# Side-chain swaps in a minibinder against a DUF2513 protein

The surface this binder covered on its target, a DUF2513 domain-containing protein, was a patch of strands bordered by loops and parts of helices. The strands offered leucine, isoleucine and alanine side chains, with polar and charged groups beside them.

The target sequence: MIKNWSIIRAILLRLEAASTANTALNAHQLPEYPEQEVAYNMRLLSEAGYIKADILESKSGDGRIAAAIARGLTNSGHDLLDTIRNDTVWAKIQETFKAKSIDMTFDLVITVGKRIMESLLS

The starting binder, 65 residues long: SIEEIFKALFELAKKNDYKGMVKVLKEAMEKGELTDEQAAEFFNKFYELIEADGDDYEAALEALQ

Predicted structure:
């Protein structure tokens, strides 16, 4: 399983909506994606400090996740969401990384996204 | 036992001790007392109990048995 920015965006948007209702987001509540891939990306976001999540790993030791629940966005998670939520900015971010064949790390996405947002304001 | 696991999870849920809940479930899975599916079900149900913020934990515990 790999990092998936479509799933990452979906998780962040749903957590913002869930915070309005003061509820957590279960990995199985994004039915348009395989639950294991949602859970994996929740773990990535949590490890990077963008969300608060509780991950129950399978005893098999193969990296499978038995359950995953995201409790909310951190301050950094809100900033990441603000950077990537706009479709125009998001499309330009993806174009930039594709053109340069550079992996979309969290830090680089935020940096590139901020520059694109600043460019649009000028 | 399953009942002892329920009681431990309920007490941890009252304290909002999410890490403790994960630890109890992981240990139960390693001992073969719960399958991965059973542990996930307990985790999800107790998470719902915490979010409900109800003061009827005893009734909820009985319903979960």
């Amino acid at each position: 399983m790999i990092k998936n920015w479509s799933i990452i965006r979906a998780i962040l948007l749903r957590l913002e909506a869930a915070s309005t209702a003061n509820t957590a987001l279960n990995a199985h509540q994004l039915p348009e994606y395989p639950e294991q891939e949602v859970a994996y990306n929740m773990r990535l976001l949590s490890e990077a400090g963008y969300i608060k999540a509780d991950i129950l790993e399978s005893k098999s030791g193969d990296g499978r996740i038995a359950a995953a629940i995201a409790r909310g966005l951190t301050n950094s998670g809100h900033d990441l969401l603000d950077t990537i939520r706009n479709d125009t900015v998001w499309a330009k971010i993806q174009e930039t990384f594709k053109a340069k064949s550079i992996d979309m790390t969290f830090d680089l996405v935020i940096t590139v996204g901020k520059r694109i947002m600043e460019s649009l304001l000028s | 036992s399953i009942e002892e696991i329920f009681k431990a999870l309920f007490e941890l849920a009252k304290k909002n001790d999410y890490k403790g809940m994960v630890k109890v479930l992981k240990e139960a899975m390693e001992k073969g007392e719960l399958t991965d599916e059973q542990a996930a079900e307990f985790f999800n149900k107790f998470y719902e109990l915490i979010e409900a913020d109800g003061d009827d934990y005893e009734a909820a515990l009985e319903a979960l048995q």

Every structure and outcome here came from computer prediction, not measurement.

At the start, the binder's second helix laid Tyr18 against target Asp54 and Arg71, and Leu25 and Met29 against target Leu56. Its third helix ran from Asp36, at target Ser58, to Glu51, at target Ala24. Each mutant was built on the best design so far, called the template, and compared with it. All swaps were in the binder.

1. K26M/Y47M changed Lys26 in helix 2, which grazed target Leu56, and Tyr47 in helix 3, which lay against target Ala24 and Ile69 and hydrogen-bonded to Asp54. The prediction was that the pair weakened binding. No reliable bound structure emerged, so the lost aromatic ring was only a plausible cause.

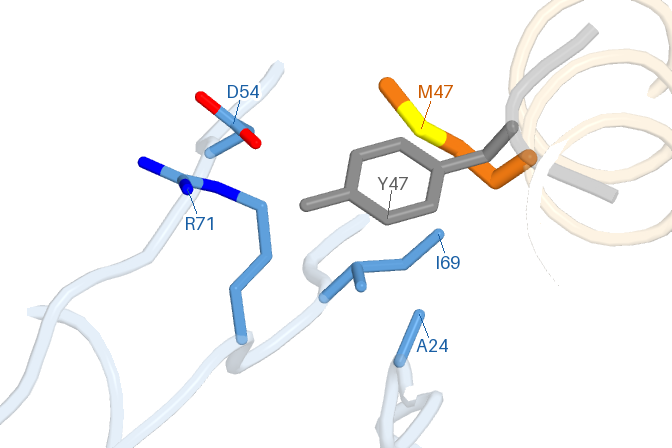
Y47M near target Ala24, Asp54 and Ile69, with the old side chain in gray, the new one in orange and target residues in blue. Here and below, any dashes link polar atoms that lie close in one sampled model; some don't hold up in repeat predictions, and the text doesn't count them.

2. A39V/A40G altered two neighbors in helix 3: Ala39 brushed target Leu56, and Ala40 rested on target Ala66. With both swaps in, binding was expected to fall far below the template's. The binder could not be placed with confidence, leaving no contacts to show which swap mattered.

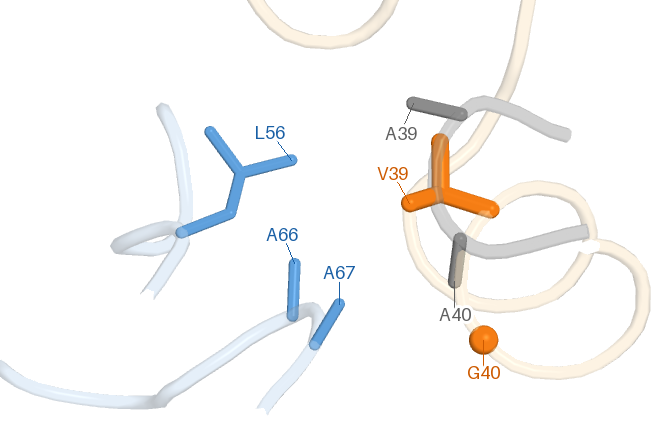
A39V and A40G beside target Leu56, Ala66 and Ala67.

3. Y47F/D53G removed the hydroxyl linking Tyr47 to target Asp54 and replaced Asp53, a loop residue with no lasting target contact. Swapped into the template, the pair boosted predicted binding and was carried forward. Phe47 sat against target Ala24, Asn26, Gln29 and Ile69, while binder Tyr18 reached target Ala24 and binder Val22 reached target Ile55. Freed of its hydrogen bond, the ring may have settled more comfortably, though the loop glycine could also have helped.

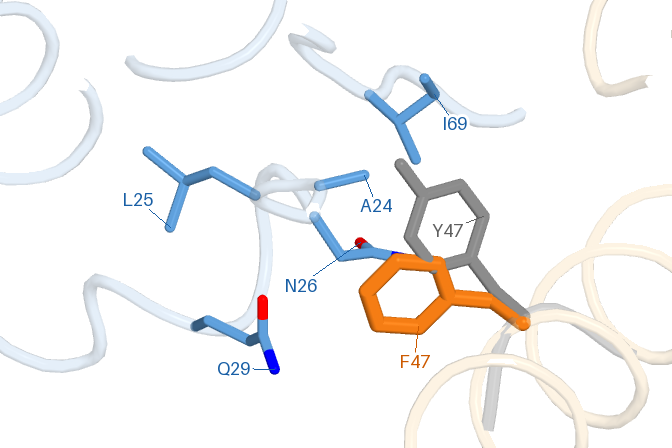
Y47F among target Ala24, Asn26, Gln29 and Ile69, with the old binder laid onto the new pose.

4. A40I/F47M enlarged Ala40, over target Ala66, and replaced the ring lying on target Ala24, Asn26, Gln29 and Ile69. The computed change in binding was a decrease. Ile40 added target Arg64, but Met47 kept only Asn26 of the ring's partners, and binder Asp36 lost its hydrogen bond to target Ser58. A flexible chain probably covered this patch less well than a flat ring.

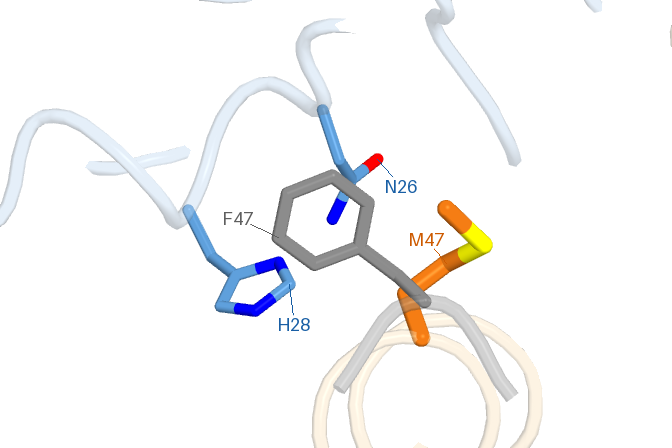
F47M near target Asn26 and His28, with the old binder laid onto the new pose.

5. D36N/F47Y neutralized Asp36, which hydrogen-bonded from helix 3 to target Ser58 and the Lys59 backbone, and restored the hydroxyl on the ring over target Ile69. In the model, this made the binder less sticky. Asn36 kept both bonds. Tyr47 bonded to target Asp54 again, while binder Tyr18 left target Ala24 and Ile69, and binder Val22 left target Ile55. Looser helix 2 packing or the lost charge may have outweighed the regained bond.

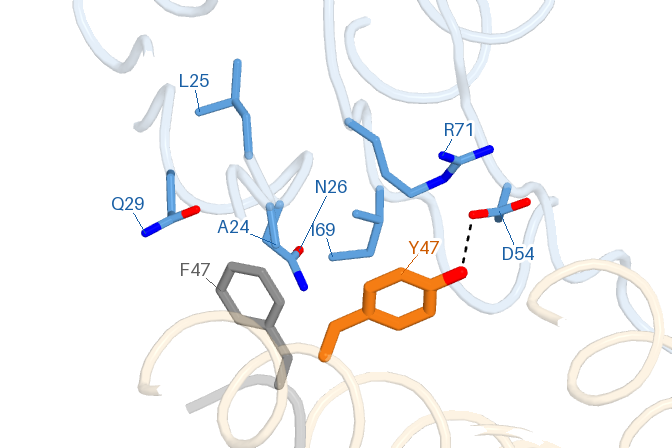
F47Y with target Ala24, Asp54, Ile69 and Arg71.

6. D36N/A39T changed Asp36, at the target's Ser58 loop, and Ala39, in glancing contact with target Leu56. The forecast was much weaker binding. There was no dependable pose to inspect. Both mutants with a beta-branched residue at position 39 had fared badly, suggesting crowding or a less stable helix, though neither swap was tested alone.

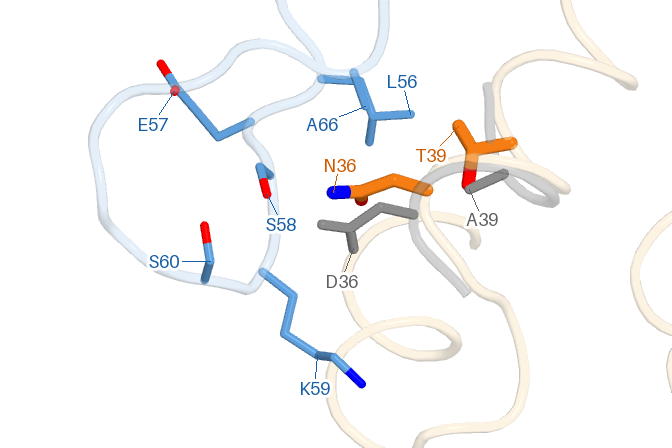
D36N and A39T near target Leu56, Ser58 and Lys59, with the mutant laid onto the earlier design's pose.

7. A40G/E48D trimmed Ala40, which rested on target Ala66, and shortened Glu48, a helix 3 residue without a steady target partner. Once both were made, binding was expected to rise far above the template's, and this mutant took its place. Gly40 only skimmed the target, Asp48 hydrogen-bonded to target His28, and binder Asn44 gained a bond to target Glu35, although binder Glu51 lost its bond to the target's Ala24 backbone. Removing the methyl may have let the helix seat its polar groups better. Glycine's success here also cast suspicion on A39V in mutant 2.

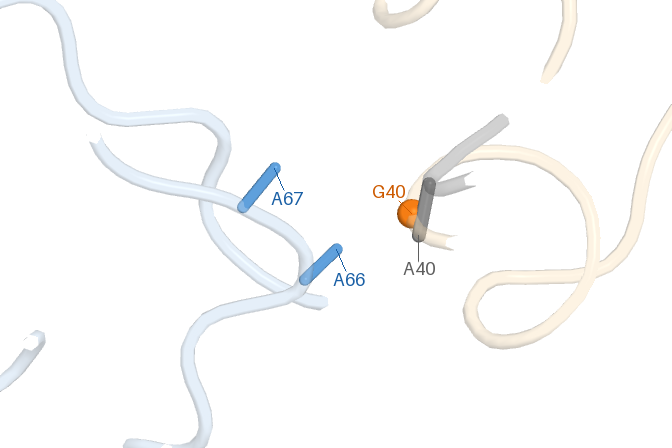
A40G opposite target Ala66 and Ala67.

8. Y18R/E30N replaced Tyr18, nestled against target Ala24, Asp54, Ile69 and Arg71, and Glu30, which grazed target Lys59 from helix 2. Placed in the template, the swaps severely impaired modelled binding. Arg18 formed a salt bridge with target Asp54 but brought its positive charge close to target Arg71, and binder Val22 came away from the target strand. Repulsion and lost packing probably cost more than the bridge returned.

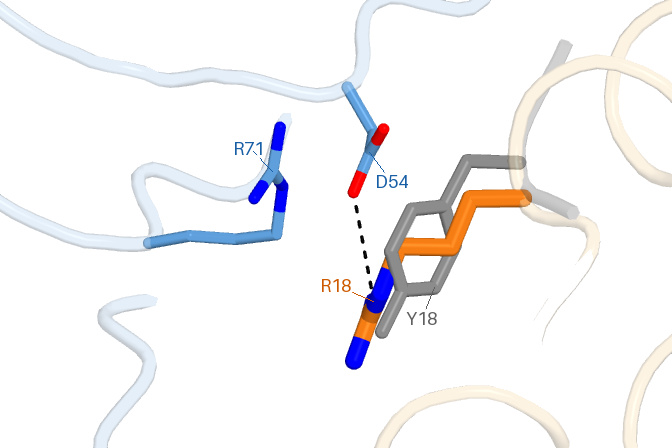
Y18R beside target Asp54 and Arg71, with the old binder laid onto the new pose.

9. G40A/D48S returned a methyl to Gly40, which skimmed target Leu56, Ala66 and Ala67, and replaced Asp48, the partner of target His28. The predicted effect on binding was a large decrease. Ala40 met target Ala66 again, Ser48 found no steady partner, and binder Asn44 lost target Glu35. Undoing the polar links gained in mutant 7 was the likely reason.

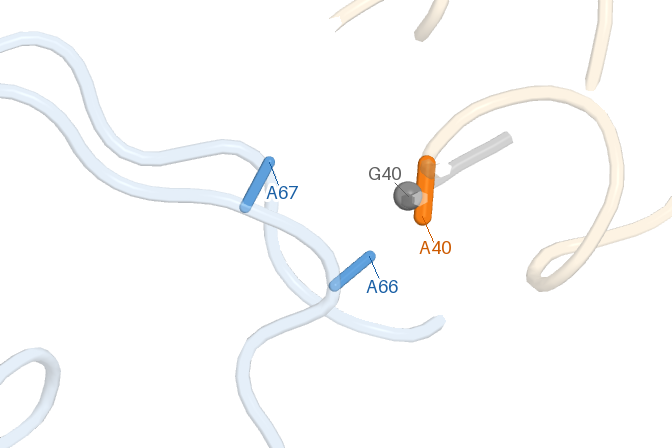
G40A facing target Ala66 and Ala67.

10. F43H/F47G changed two rings on helix 3: Phe43 covered target Ala67 and Ile69, and Phe47 spanned target Ala24, Asn26, Gln29 and Ile69. The prediction was that binding weakened greatly. No trustworthy complex resulted, plausibly because a polar ring and a glycine left too little hydrophobic surface to cover target Ile69.

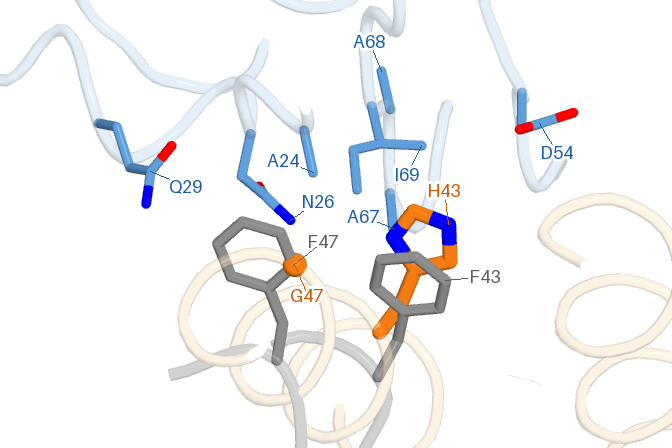
F43H and F47G with target Ala24, Asn26, Ala67 and Ile69.

11. E30N/F47M changed Glu30, at the fringe of target Lys59, and Phe47, on its patch around target Asn26 and Ile69. For this mutant, binding was expected to drop far below the template's. Asn30 stayed marginal, Met47 merely brushed that patch, and binder Tyr18 lost target Asp54. Methionine again looked like a poor substitute for the ring.

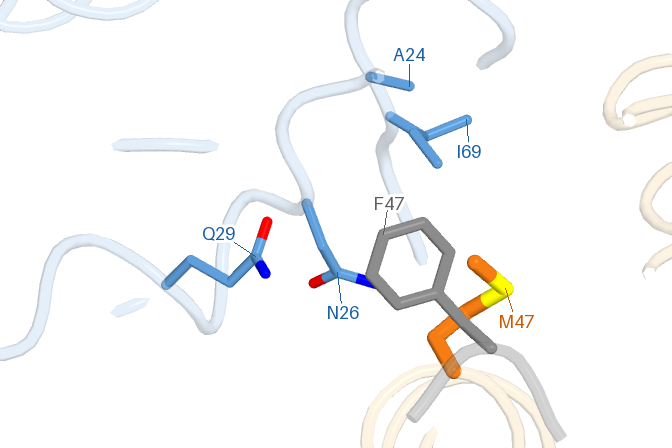
F47M among target Ala24, Asn26, Gln29 and Ile69.

12. F47Y/D48N added a hydroxyl to Phe47, beside target Ala24 and Gln29, and neutralized Asp48, which bonded to target His28. Introduced into the template, they sharply impaired computed binding. Tyr47 kept the ring's packing and hydrogen-bonded to target Gln29 and the Ala24 backbone. However, Asn48 hardly reached target His28, and binder Asn44 lost target Glu35, making the missing aspartate the likelier cause.

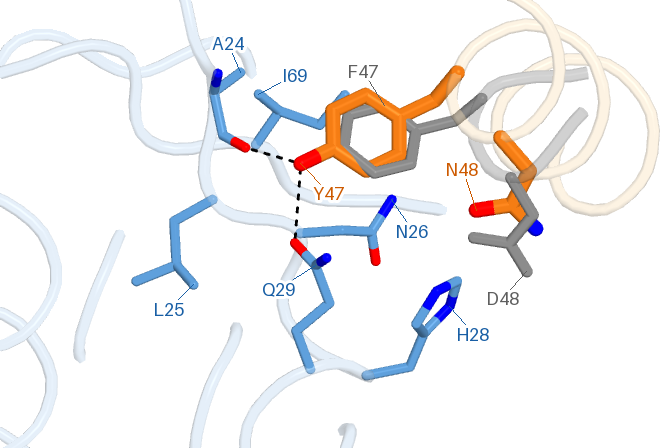
F47Y and D48N near target Ala24, His28 and Gln29.

13. F43N/F47Y replaced Phe43, on target Ala67 and Ile69, and Phe47, which shared that isoleucine. The modelled change in binding was a steep decrease. Asn43 hydrogen-bonded to target Asn26 but gave up Ile69, and Tyr47 held only target Asn26 and Ile69. A new polar bond apparently could not repay the loss of a large hydrophobic side chain.

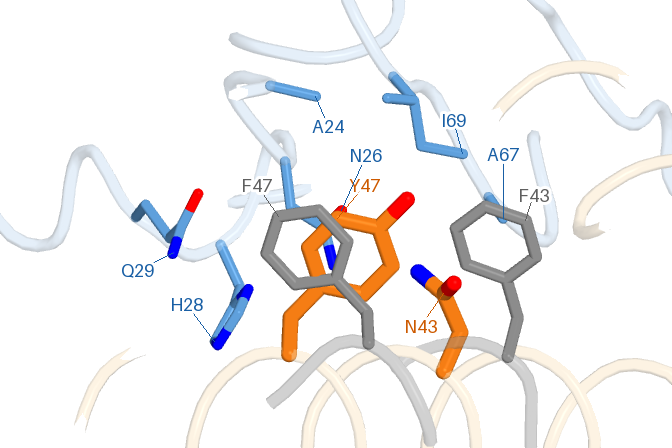
F43N and F47Y with target Asn26, Ala67 and Ile69.

14. K19D/M29F altered helix 2 at Lys19, which lightly touched target Asp54, and Met29, which lay along target Leu56, Ser58 and Lys59. The binder came out far less sticky in the prediction. Asp19 formed a salt bridge with target Arg71, binder Lys26 formed another with target Asp54, and Phe29 met target Leu56, Glu57, Lys59 and Ala66. Yet binder Tyr18 lost target Ala24, Asp54 and Ile69, suggesting that the new contacts drew the helix out of a better position.

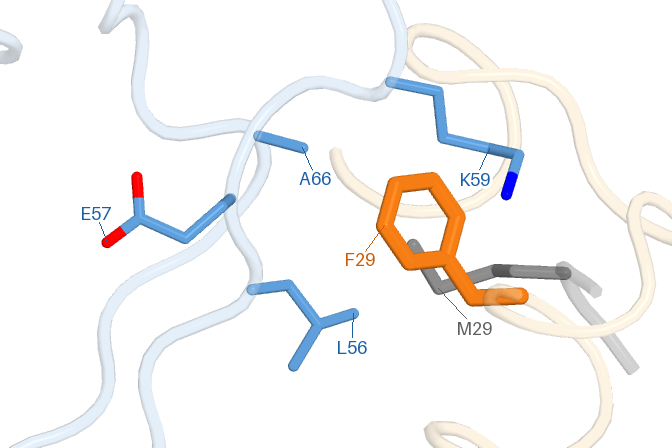
M29F near target Leu56, Glu57, Lys59 and Ala66, with the old binder laid onto the new pose.

15. K19E/F47Y reversed the charge of Lys19, at the edge of target Asp54, and added a hydroxyl to Phe47, beside target Ala24 and Gln29. The forecast was essentially unchanged binding, and the template stayed. Glu19 sat near the like-charged target Asp54, while Tyr47 bonded to target Gln29 and the Ala24 backbone. These effects may have cancelled, or both may have been small.

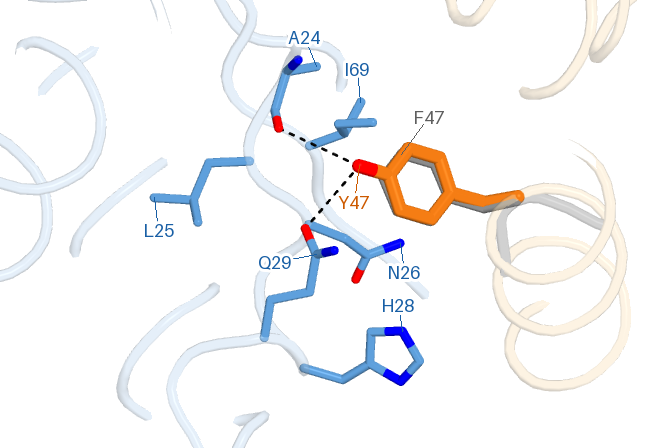
F47Y beside target Ala24, Asn26, Gln29 and Ile69.

16. G40M/D48L put hydrophobic side chains at Gly40, close to target Ala66 and Ala67, and Asp48, bonded to target His28. With both in place, binding was expected to sink far below the template's. No convincing pose was found. Methionine probably lacked room, and leucine's side chain could not supply the hydrogen bond.

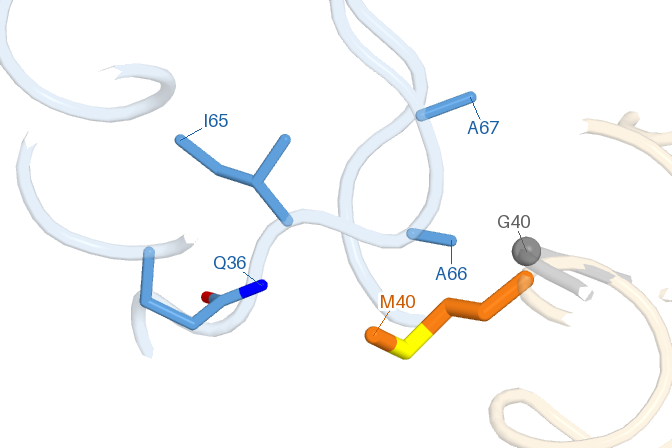
G40M with target Gln36, Ile65, Ala66 and Ala67.

17. F6I/F46M replaced Phe6 in helix 1 and Phe46 in helix 3, neither in steady contact with the target. Once these were swapped, binding was expected to increase, and the mutant became the template. Neither new residue engaged the target, so the contacts did not explain the gain. A change in the binder's internal packing was one possibility.

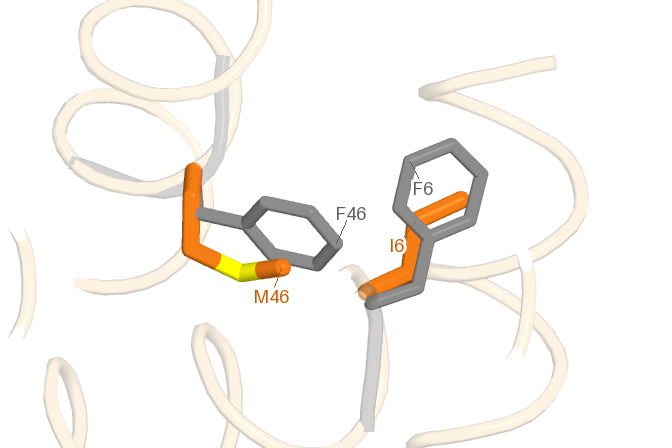
F6I and F46M, with no target residue close enough to be drawn.

The best design overall was mutant 17, which carried F6I/A40G/F46M/Y47F/E48D/D53G. It had a confidently modelled interface and was predicted to bind far better than the starting binder.

Its sequence: SIEEIIKALFELAKKNDYKGMVKVLKEAMEKGELTDEQAGEFFNKMFDLIEAGGDDYEAALEALQ

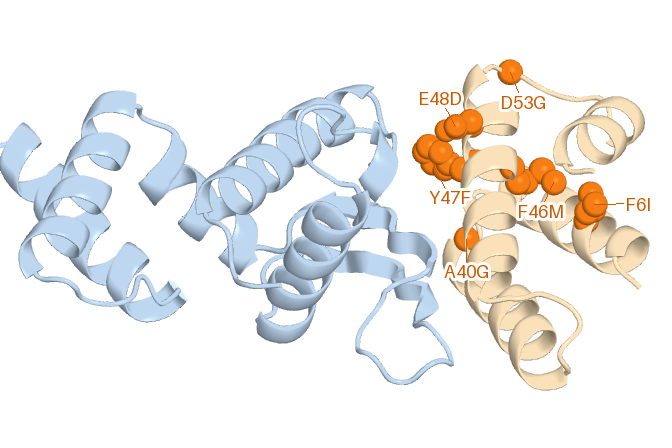
The final complex, with the target in pale blue, the binder in pale orange and side chains that differ from the start as orange spheres.

Against this target, the predictions favored aromatic rings at binder positions 18, 43 and 47, gathered around target Ile69. Phenylalanine suited position 47, where tyrosine at best drew level. Binder Val22, Leu25 and Met29 extended the hydrophobic cover over target Leu56. Around that center, the favored design placed short polar side chains: Asp36 at the target's Ser58 loop, Asn44 at target Asn26 and Glu35, and Asp48 at target His28. Asp48 arrived together with Gly40, and their contributions were never separated.

The predictions disfavored mutants with branching at position 39, bulk at 40, a non-aromatic residue at 47 or a neutral one at 48. They also disfavored new salt bridges or hydrogen bonds that came at the expense of the packing made by binder Tyr18, Val22 and Phe43.